User: How does this nanobody sit on its target, orotidine 5'-phosphate decarboxylase from Rhodobacterales?

Target: MSRIAVGDICYNPTNGAFEARVDIDREGRTYRYPCSIPGTLMMDDATIRRSLTQQAQKMAGREGGLMSIR

Starting nanobody: QVQLVESVGGLVQPGDSLRLSCAASGPGVSSYSFAWFRQVPGKEREFVSHILRYGLAFYADSVEGRFTISRDSAKRTVYLQMNTLAPEDTAAYYCAAISRLGSQETLERYADSWGQGTLVTVSS

A model of the two together, with the target as the first chain:
């Protein structure tokens, strides 16, 4: 299983978005993804973290063509 | 094609500051993210900083707190403000335009265009 770590989350009111670096450990390497998801300060932390994680996983999946070396 | 032209670098002393610029031209500049990389001869090119189209910025651990990336959409220019320079910062600096987001580790491969490179020398 890949390990995923969400970095410090900042809210950017100009863009209306939560921003964080999300790290995904896979195949012995750490990949760092710049993530930004739209939202408001009324969103709960679990939802924010899940959305950031899902965005990072989508980016990692697009890079998964590189993982097709198997 | 987006074309990138870096400013002239320089020779500076430890502790000095230097600001690099990268002028971007061509279609669709506003939709690109931009990054700075640097390379010491004989070593692999390394990531320095990345700025997204709306201004969110990221940094390599070795430069965080000392370097600042910014962009000016009206001037179509990306800047790298380098403070507290040390001899270890001596390198050729390259700006890159990136249309596809990915991990910090894959940005180099995703770069659509590169500047010509500019030398920054920090004397010892």
């Amino acid at each position: 299983m890949s390990r995923i770590a969400v970095g410090d989350i900042c809210y950017n009111p100009t863009n209306g978005a939560f921003e964080a670096r999300v790290d995904i450990d896979r195949e012995g390497r750490t990949y760092r993804y710049p993530c930004s998801i739209p939202g408001t300060l009324m969103m709960d932390d679990a939802t924010i973290r899940r959305s950031l994680t899902q965005q990072a996983q989508k980016m990692a999946g697009r890079e998964g063509g590189l993982m097709s070396i198997r | 094609q987006v074309q990138l032209v870096e400013s002239v670098g320089g020779l500076v002393q430890p502790g000095d500051s230097l600001r690099l610029s990268c002028a971007a031209s061509g279609p669709g500049v506003s939709s690109y993210s931009f990054a700075w990389f640097r390379q010491v001869p004989g070593k692999e090119r390394e990531f320095v900083s990345h700025i997204l189209r709306y201004g969110l910025a990221f940094y390599a651990d070795s430069v965080e707190g000392r370097f600042t990336i910014s962009r000016d959409s009206a001037k179509r220019t990306v800047y790298l403000q380098m403070n507290t320079l040390a001899p270890e910062d001596t390198a050729a600096y390259y700006c890159a335009a990136i249309s596809r987001l990915g991990s910090q580790e894959t940005l180099e491969r995703y770069a659509d265009s590169w500047g010509q490179g500019t030398l920054v020398t920090v004397s010892s």

Expert: The structures and binding effects described here all come from prediction rather than measurement. Numbering is sequential along each chain, not by an antibody scheme.

In CDR2, the binder's Leu52, Tyr54, Leu56 and Phe58 lie against the target's Asn15, Glu19, Arg21 and Pro34. In CDR3, residues 103 to 106 and Tyr110 meet the target's strand from Tyr31 to Tyr33 and its helical Glu63.

User: What happens with the binder substitutions Leu56Gly and Gln104Tyr together?

Expert: Leu56 rests on the target's Glu19, while Gln104 lies along target Arg32, backbone hydrogen-bonded to backbone. The variant is a far better predicted binder and becomes the running best. Tyr104 keeps that bond and spreads across the target's Arg21, Arg32 and Pro34, whereas Gly56 only grazes the surface. Binder Asp61 gains a salt bridge to Arg21, which Phe58 leaves. An aromatic ring plausibly suits those flat arginine and proline surfaces, but neither substitution can be credited alone.

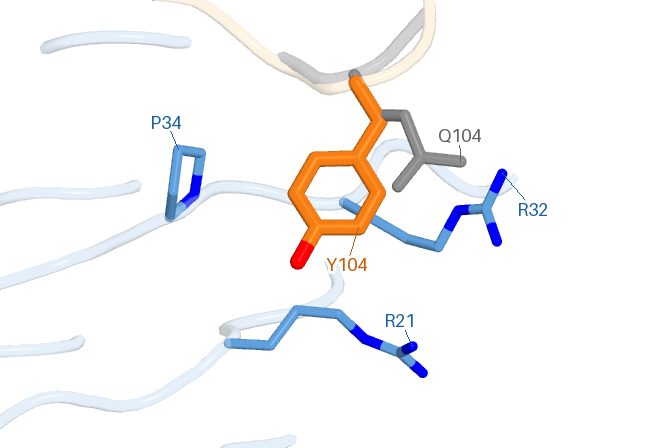
Gln104Tyr beside target Arg21, Arg32 and Pro34, with the old side chain gray, the new one orange and target residues blue. Throughout, dashed lines are the polar contacts of just the one model drawn; only those that persist from model to model count as bonds in the text.

User: What about Tyr54Asn in CDR2?

Expert: Tyr54 now just brushes the target's Asn15. Computed binding goes down, so tyrosine stays. Asn54 hydrogen-bonds to target Asn15 and Ser36, and binder Asp61 and Glu64 gain salt bridges. However, CDR3 loses the hydrogen bond from Ser103 to target Glu63 and the salt bridge from Glu105 to target Arg32, which may outweigh the gains.

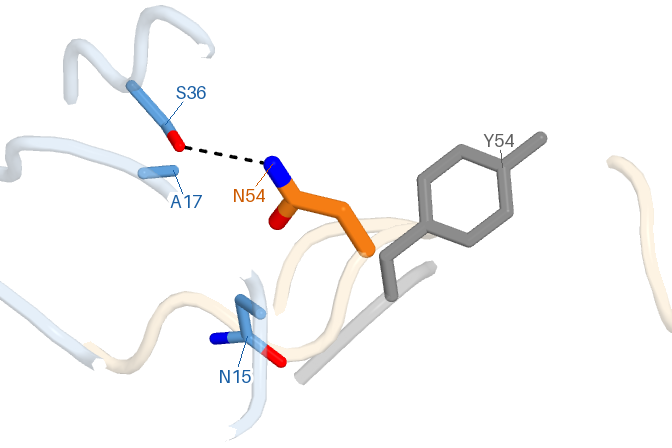
Tyr54Asn with target Asn15, Ala17 and Ser36.

User: And Gly55Pro combined with Ser103Thr?

Expert: Gly55 skims the target's Asn12 and Asn15. Ser103 nestles against target Tyr31 and Tyr33, and bonds to Glu63 through both backbone and hydroxyl. The calculation strongly disfavors the pair, which is dropped, and yields no reliable binding arrangement. Proline could strain CDR2, or threonine's methyl could crowd its site; the effects cannot be separated.

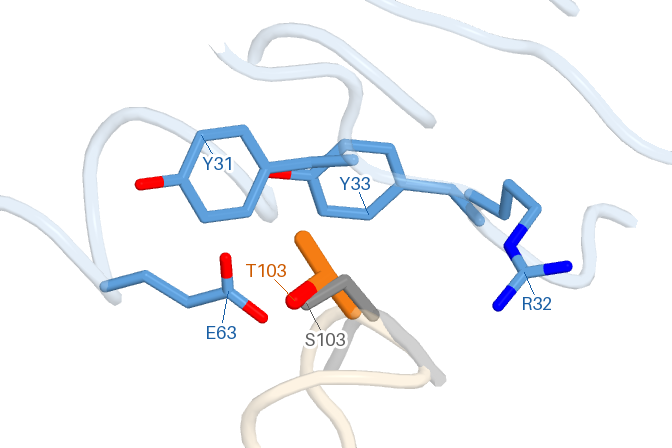
Ser103Thr overlaid on the earlier design's pose, with target Tyr31, Arg32, Tyr33 and Glu63.

User: How does the binder's Phe58Trp fare?

Expert: Phe58 sits on the target's Ala20 and Pro34. Tryptophan is predicted to diminish binding sharply and is not kept. The nanobody can no longer be placed with confidence, perhaps because the larger ring does not fit this patch.

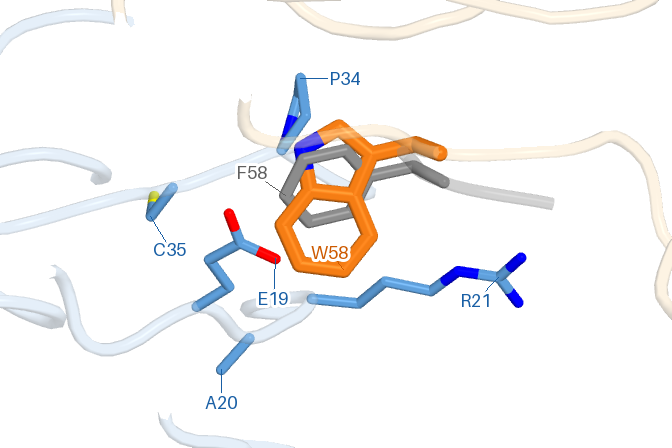
Phe58Trp with target Glu19, Ala20, Arg21, Pro34 and Cys35.

User: And Phe58Tyr?

Expert: This adds a hydroxyl to the ring lying on target Ala20 and Pro34. It gives a much poorer predicted binder with an uncertain pose, so Phe58 remains. The hydroxyl may lack room or a hydrogen-bonding partner.

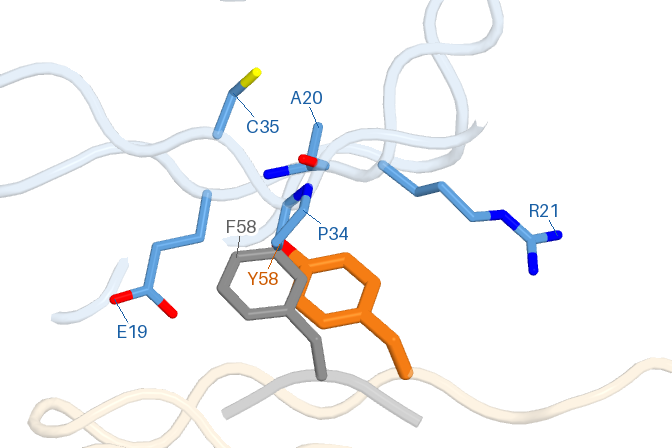
Phe58Tyr with target Glu19, Ala20, Arg21, Pro34 and Cys35.

User: What does Leu101Thr do in CDR3?

Expert: Leu101 makes only glancing contact with the target's Met59. Computed binding goes up greatly, making this the running best. Thr101 settles against target Pro34 and Met59, binder Arg100 meets target Arg62, and binder Asp61 gains a salt bridge to target Arg32. The shorter side chain probably lets the loop seat more closely.

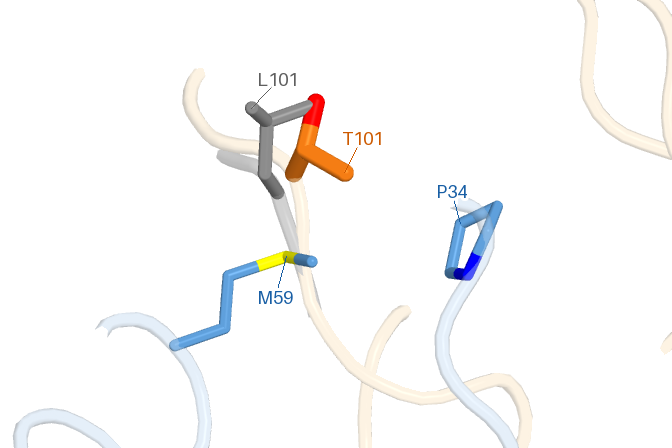
Leu101Thr with target Pro34 and Met59.

User: What about the binder's Tyr110Asn?

Expert: Tyr110 lightly touches the target's Glu63 and Leu66. The variant is heavily disfavored by the calculation and is set aside, with no dependable pose. Such faint contacts do not explain the loss, though the ring might help hold CDR3 in shape.

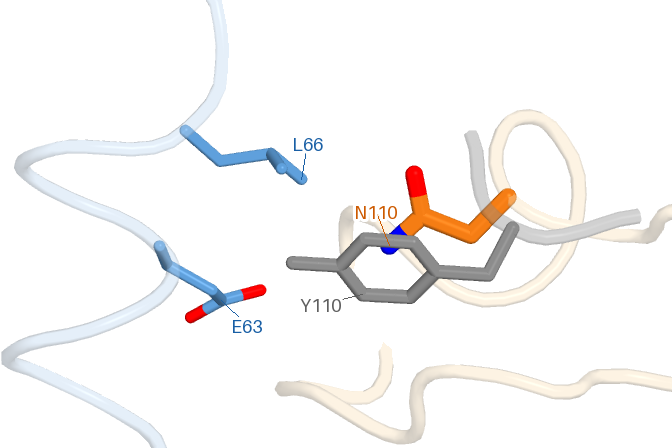
Tyr110Asn with target Glu63 and Leu66.

User: How does Tyr54Asn behave with Thr101 in place?

Expert: Binder Tyr54 still only brushes target Asn15. The variant is again a poorer predicted binder, and tyrosine is retained. Asn54 lies against Asn15 and hydrogen-bonds to it and to target Ser36, this time without the CDR3 losses. Those losses therefore cannot be the whole explanation, and the contacts leave the cause open.

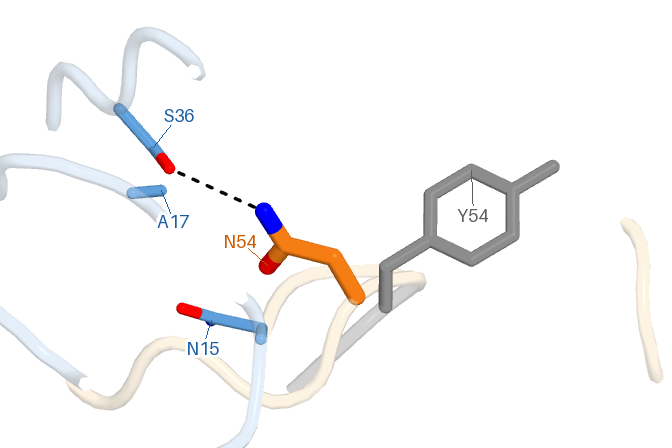
Tyr54Asn in the Thr101 background, with target Asn15, Ala17 and Ser36.

User: And Thr106Val in CDR3?

Expert: Thr106 leans on the target's Glu63 and hydrogen-bonds to it. Valine is predicted to boost binding and joins the running best. It gives up the bond but stays against Glu63, while binder Tyr110 comes to rest on target Leu66. Valine has nearly threonine's shape, so a nonpolar surface seems more useful here than a hydroxyl that must shed water to bond.

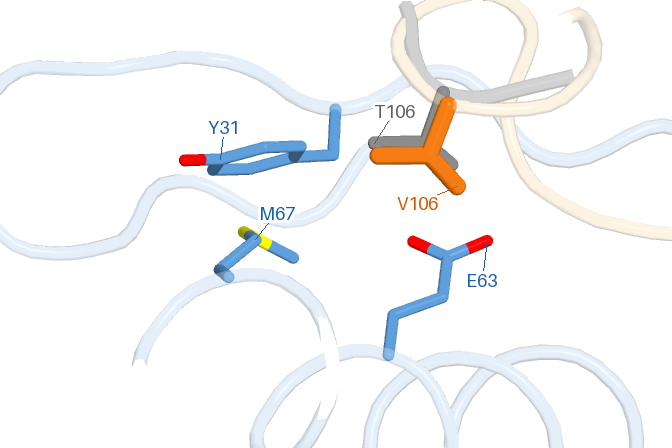
Thr106Val with target Tyr31, Glu63 and Met67.

User: What happens with the binder's Phe58Leu?

Expert: Phe58 still covers target Ala20 and Pro34. Computed binding goes down steeply, so the running best is unchanged. No trustworthy pose emerges, which suggests that hydrophobicity without the flat ring is insufficient.

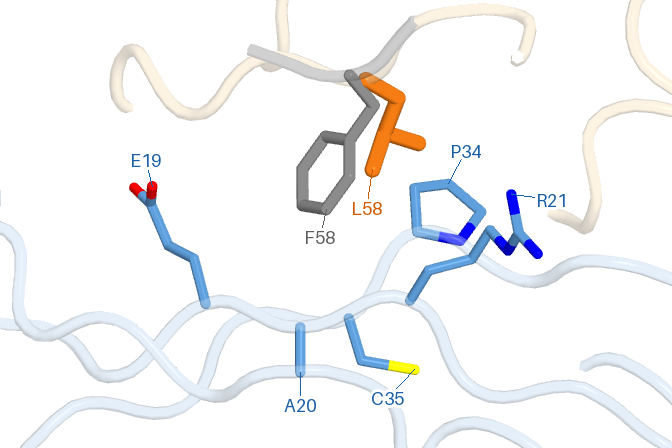
Phe58Leu overlaid on the earlier design's pose, with target Glu19, Ala20, Arg21, Pro34 and Cys35.

User: What about Ser103Glu?

Expert: Binder Ser103 lies against target Tyr33 and bonds to Glu63. The calculation strongly disfavors glutamate, which is not adopted. The pose is unresolved, but a longer, negative side chain would probably crowd the site and repel Glu63.

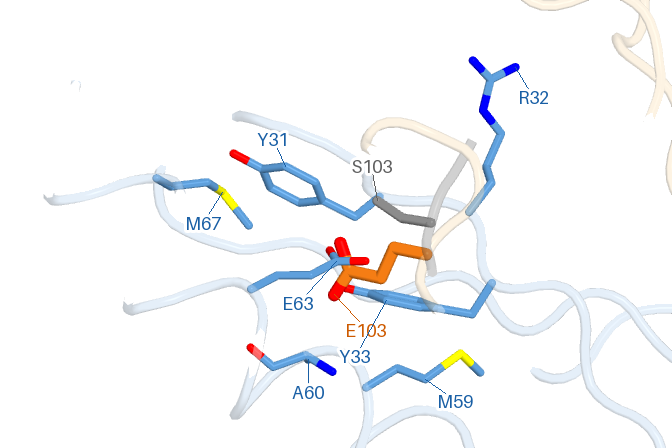
Ser103Glu overlaid on the earlier design's pose, with target Tyr31, Arg32, Tyr33, Met59, Ala60, Glu63 and Met67.

User: And Ser103Ala?

Expert: This removes the hydroxyl that bonds to target Glu63. Computed binding is about unchanged, and serine stays. Ala103 keeps the backbone bond to Glu63 and fits against target Tyr31 and Tyr33. Small size apparently matters more than the hydroxyl.

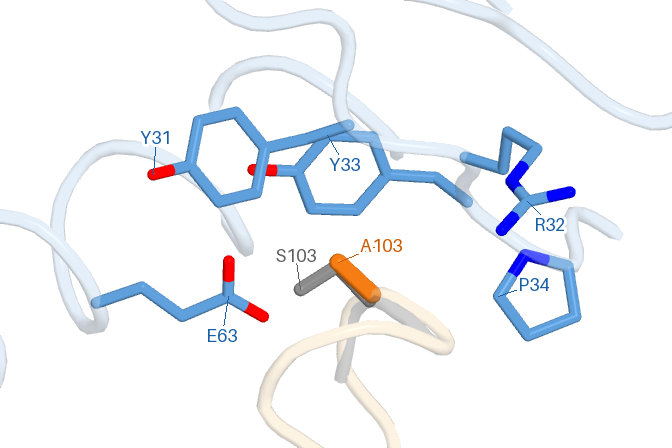
Ser103Ala with target Tyr31, Arg32, Tyr33, Pro34 and Glu63.

User: How does Phe58Pro fare?

Expert: It replaces the binder's ring over target Ala20 and Pro34. The result is a far poorer predicted binder, without a credible pose, and is discarded. Proline likely cannot cover the same surface and may distort the backbone.

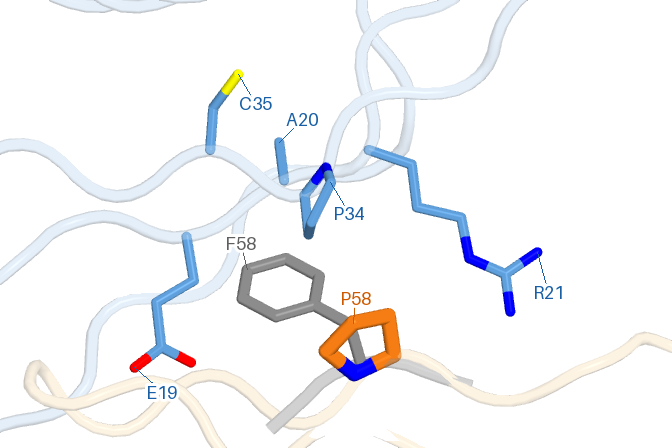
Phe58Pro with target Glu19, Ala20, Arg21, Pro34 and Cys35.

User: What does the binder's Arg109Lys do?

Expert: Arg109 hydrogen-bonds to the backbone of target Leu66 and lies against the similarly charged Arg70. Predicted binding stays roughly level, so the running best keeps arginine. Lys109 makes no lasting contact with the target. Losing the bond may be offset by less repulsion, or the position may simply contribute little.

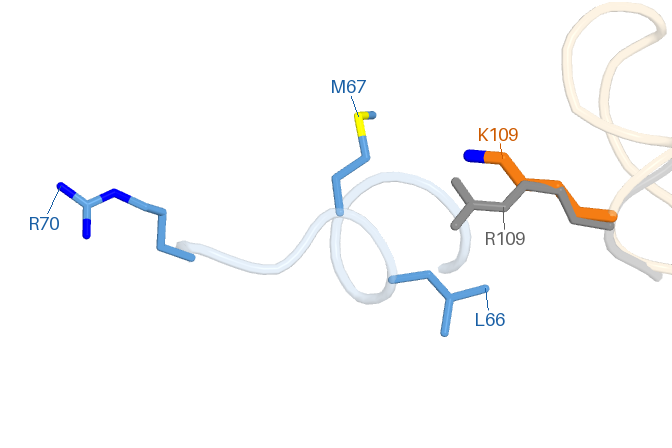
Arg109Lys with target Leu66, Met67 and Arg70.

User: What about Tyr54Phe together with Ser103Lys?

Expert: Binder Tyr54 grazes target Asn15, while Ser103 adjoins target Tyr33 and bonds to Glu63. The pair is predicted to diminish binding severely and is not carried forward. Its placement is uncertain. An oversized lysine would fit the pattern at 103, despite its charge complementing Glu63, but Phe54 may share responsibility.

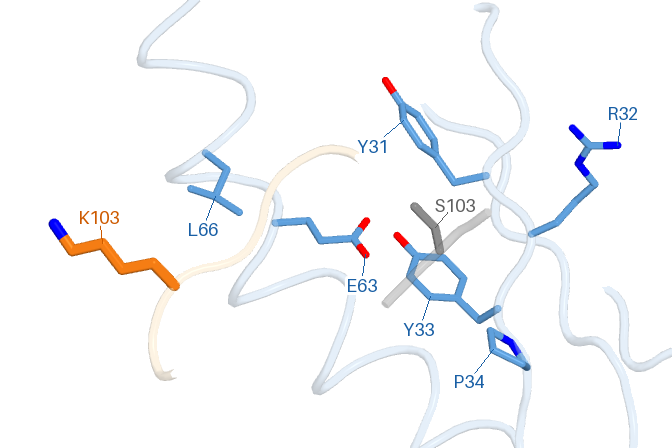
Ser103Lys overlaid on the earlier design's pose, with target Tyr31, Arg32, Tyr33, Pro34, Glu63 and Leu66.

User: And Leu52Val with Phe58Tyr?

Expert: Binder Leu52 is in marginal contact with target Ser36, and Phe58 rests on Ala20 and Pro34. Computed binding goes down sharply, no reliable pose is found, and neither substitution is kept. Phe58Tyr was already strongly disfavored alone, so Val52 evidently does not rescue it, and its own effect is unknown.

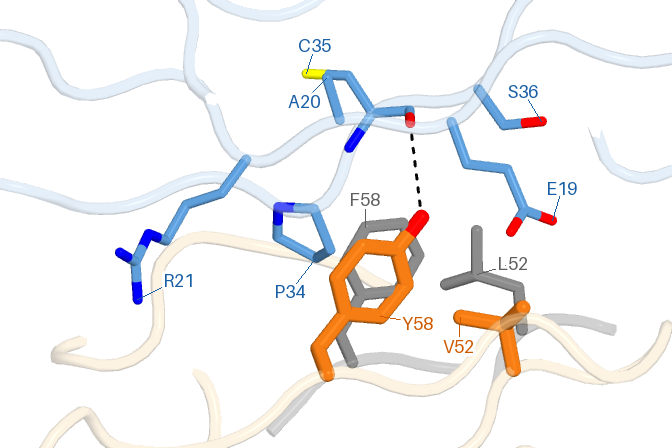
Phe58Tyr and Leu52Val with target Glu19, Ala20, Arg21, Pro34, Cys35 and Ser36.

User: Which design comes out best overall?

Expert: The one carrying Leu56Gly, Leu101Thr, Gln104Tyr and Thr106Val. It is a far better predicted binder than the start, with a confidently modelled interface.

Final nanobody: QVQLVESVGGLVQPGDSLRLSCAASGPGVSSYSFAWFRQVPGKEREFVSHILRYGGAFYADSVEGRFTISRDSAKRTVYLQMNTLAPEDTAAYYCAAISRTGSYEVLERYADSWGQGTLVTVSS

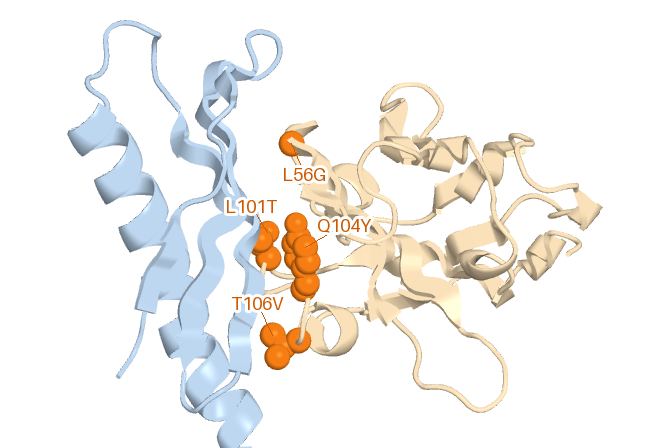
The whole final complex, with the target pale blue, the binder pale orange and side chains that differ from the start as orange spheres.

User: What does this target want from a binder?

Expert: The predictions favor a CDR3 that fits closely between the target's Tyr31 to Pro34 strand and its Met59 to Leu66 helical surface. That means compact threonine at binder position 101, serine or alanine at 103, and nonpolar valine at 106. Tyr104, favored in combination with Gly56, covers target Arg21, Arg32 and Pro34 and pairs with the Arg32 backbone. Binder Glu105 and Asp61 supply negative charge for Arg32 and Arg21, respectively.

They also favor keeping binder Phe58 over target Ala20 and Pro34, and tyrosines at 54 and 110, while 109 tolerates arginine or lysine. They argue against tryptophan, tyrosine, leucine or proline at 58, long charged side chains at 103, and asparagine at 54 or 110. Here, close fit appears to count for more than extra side-chain hydrogen bonds.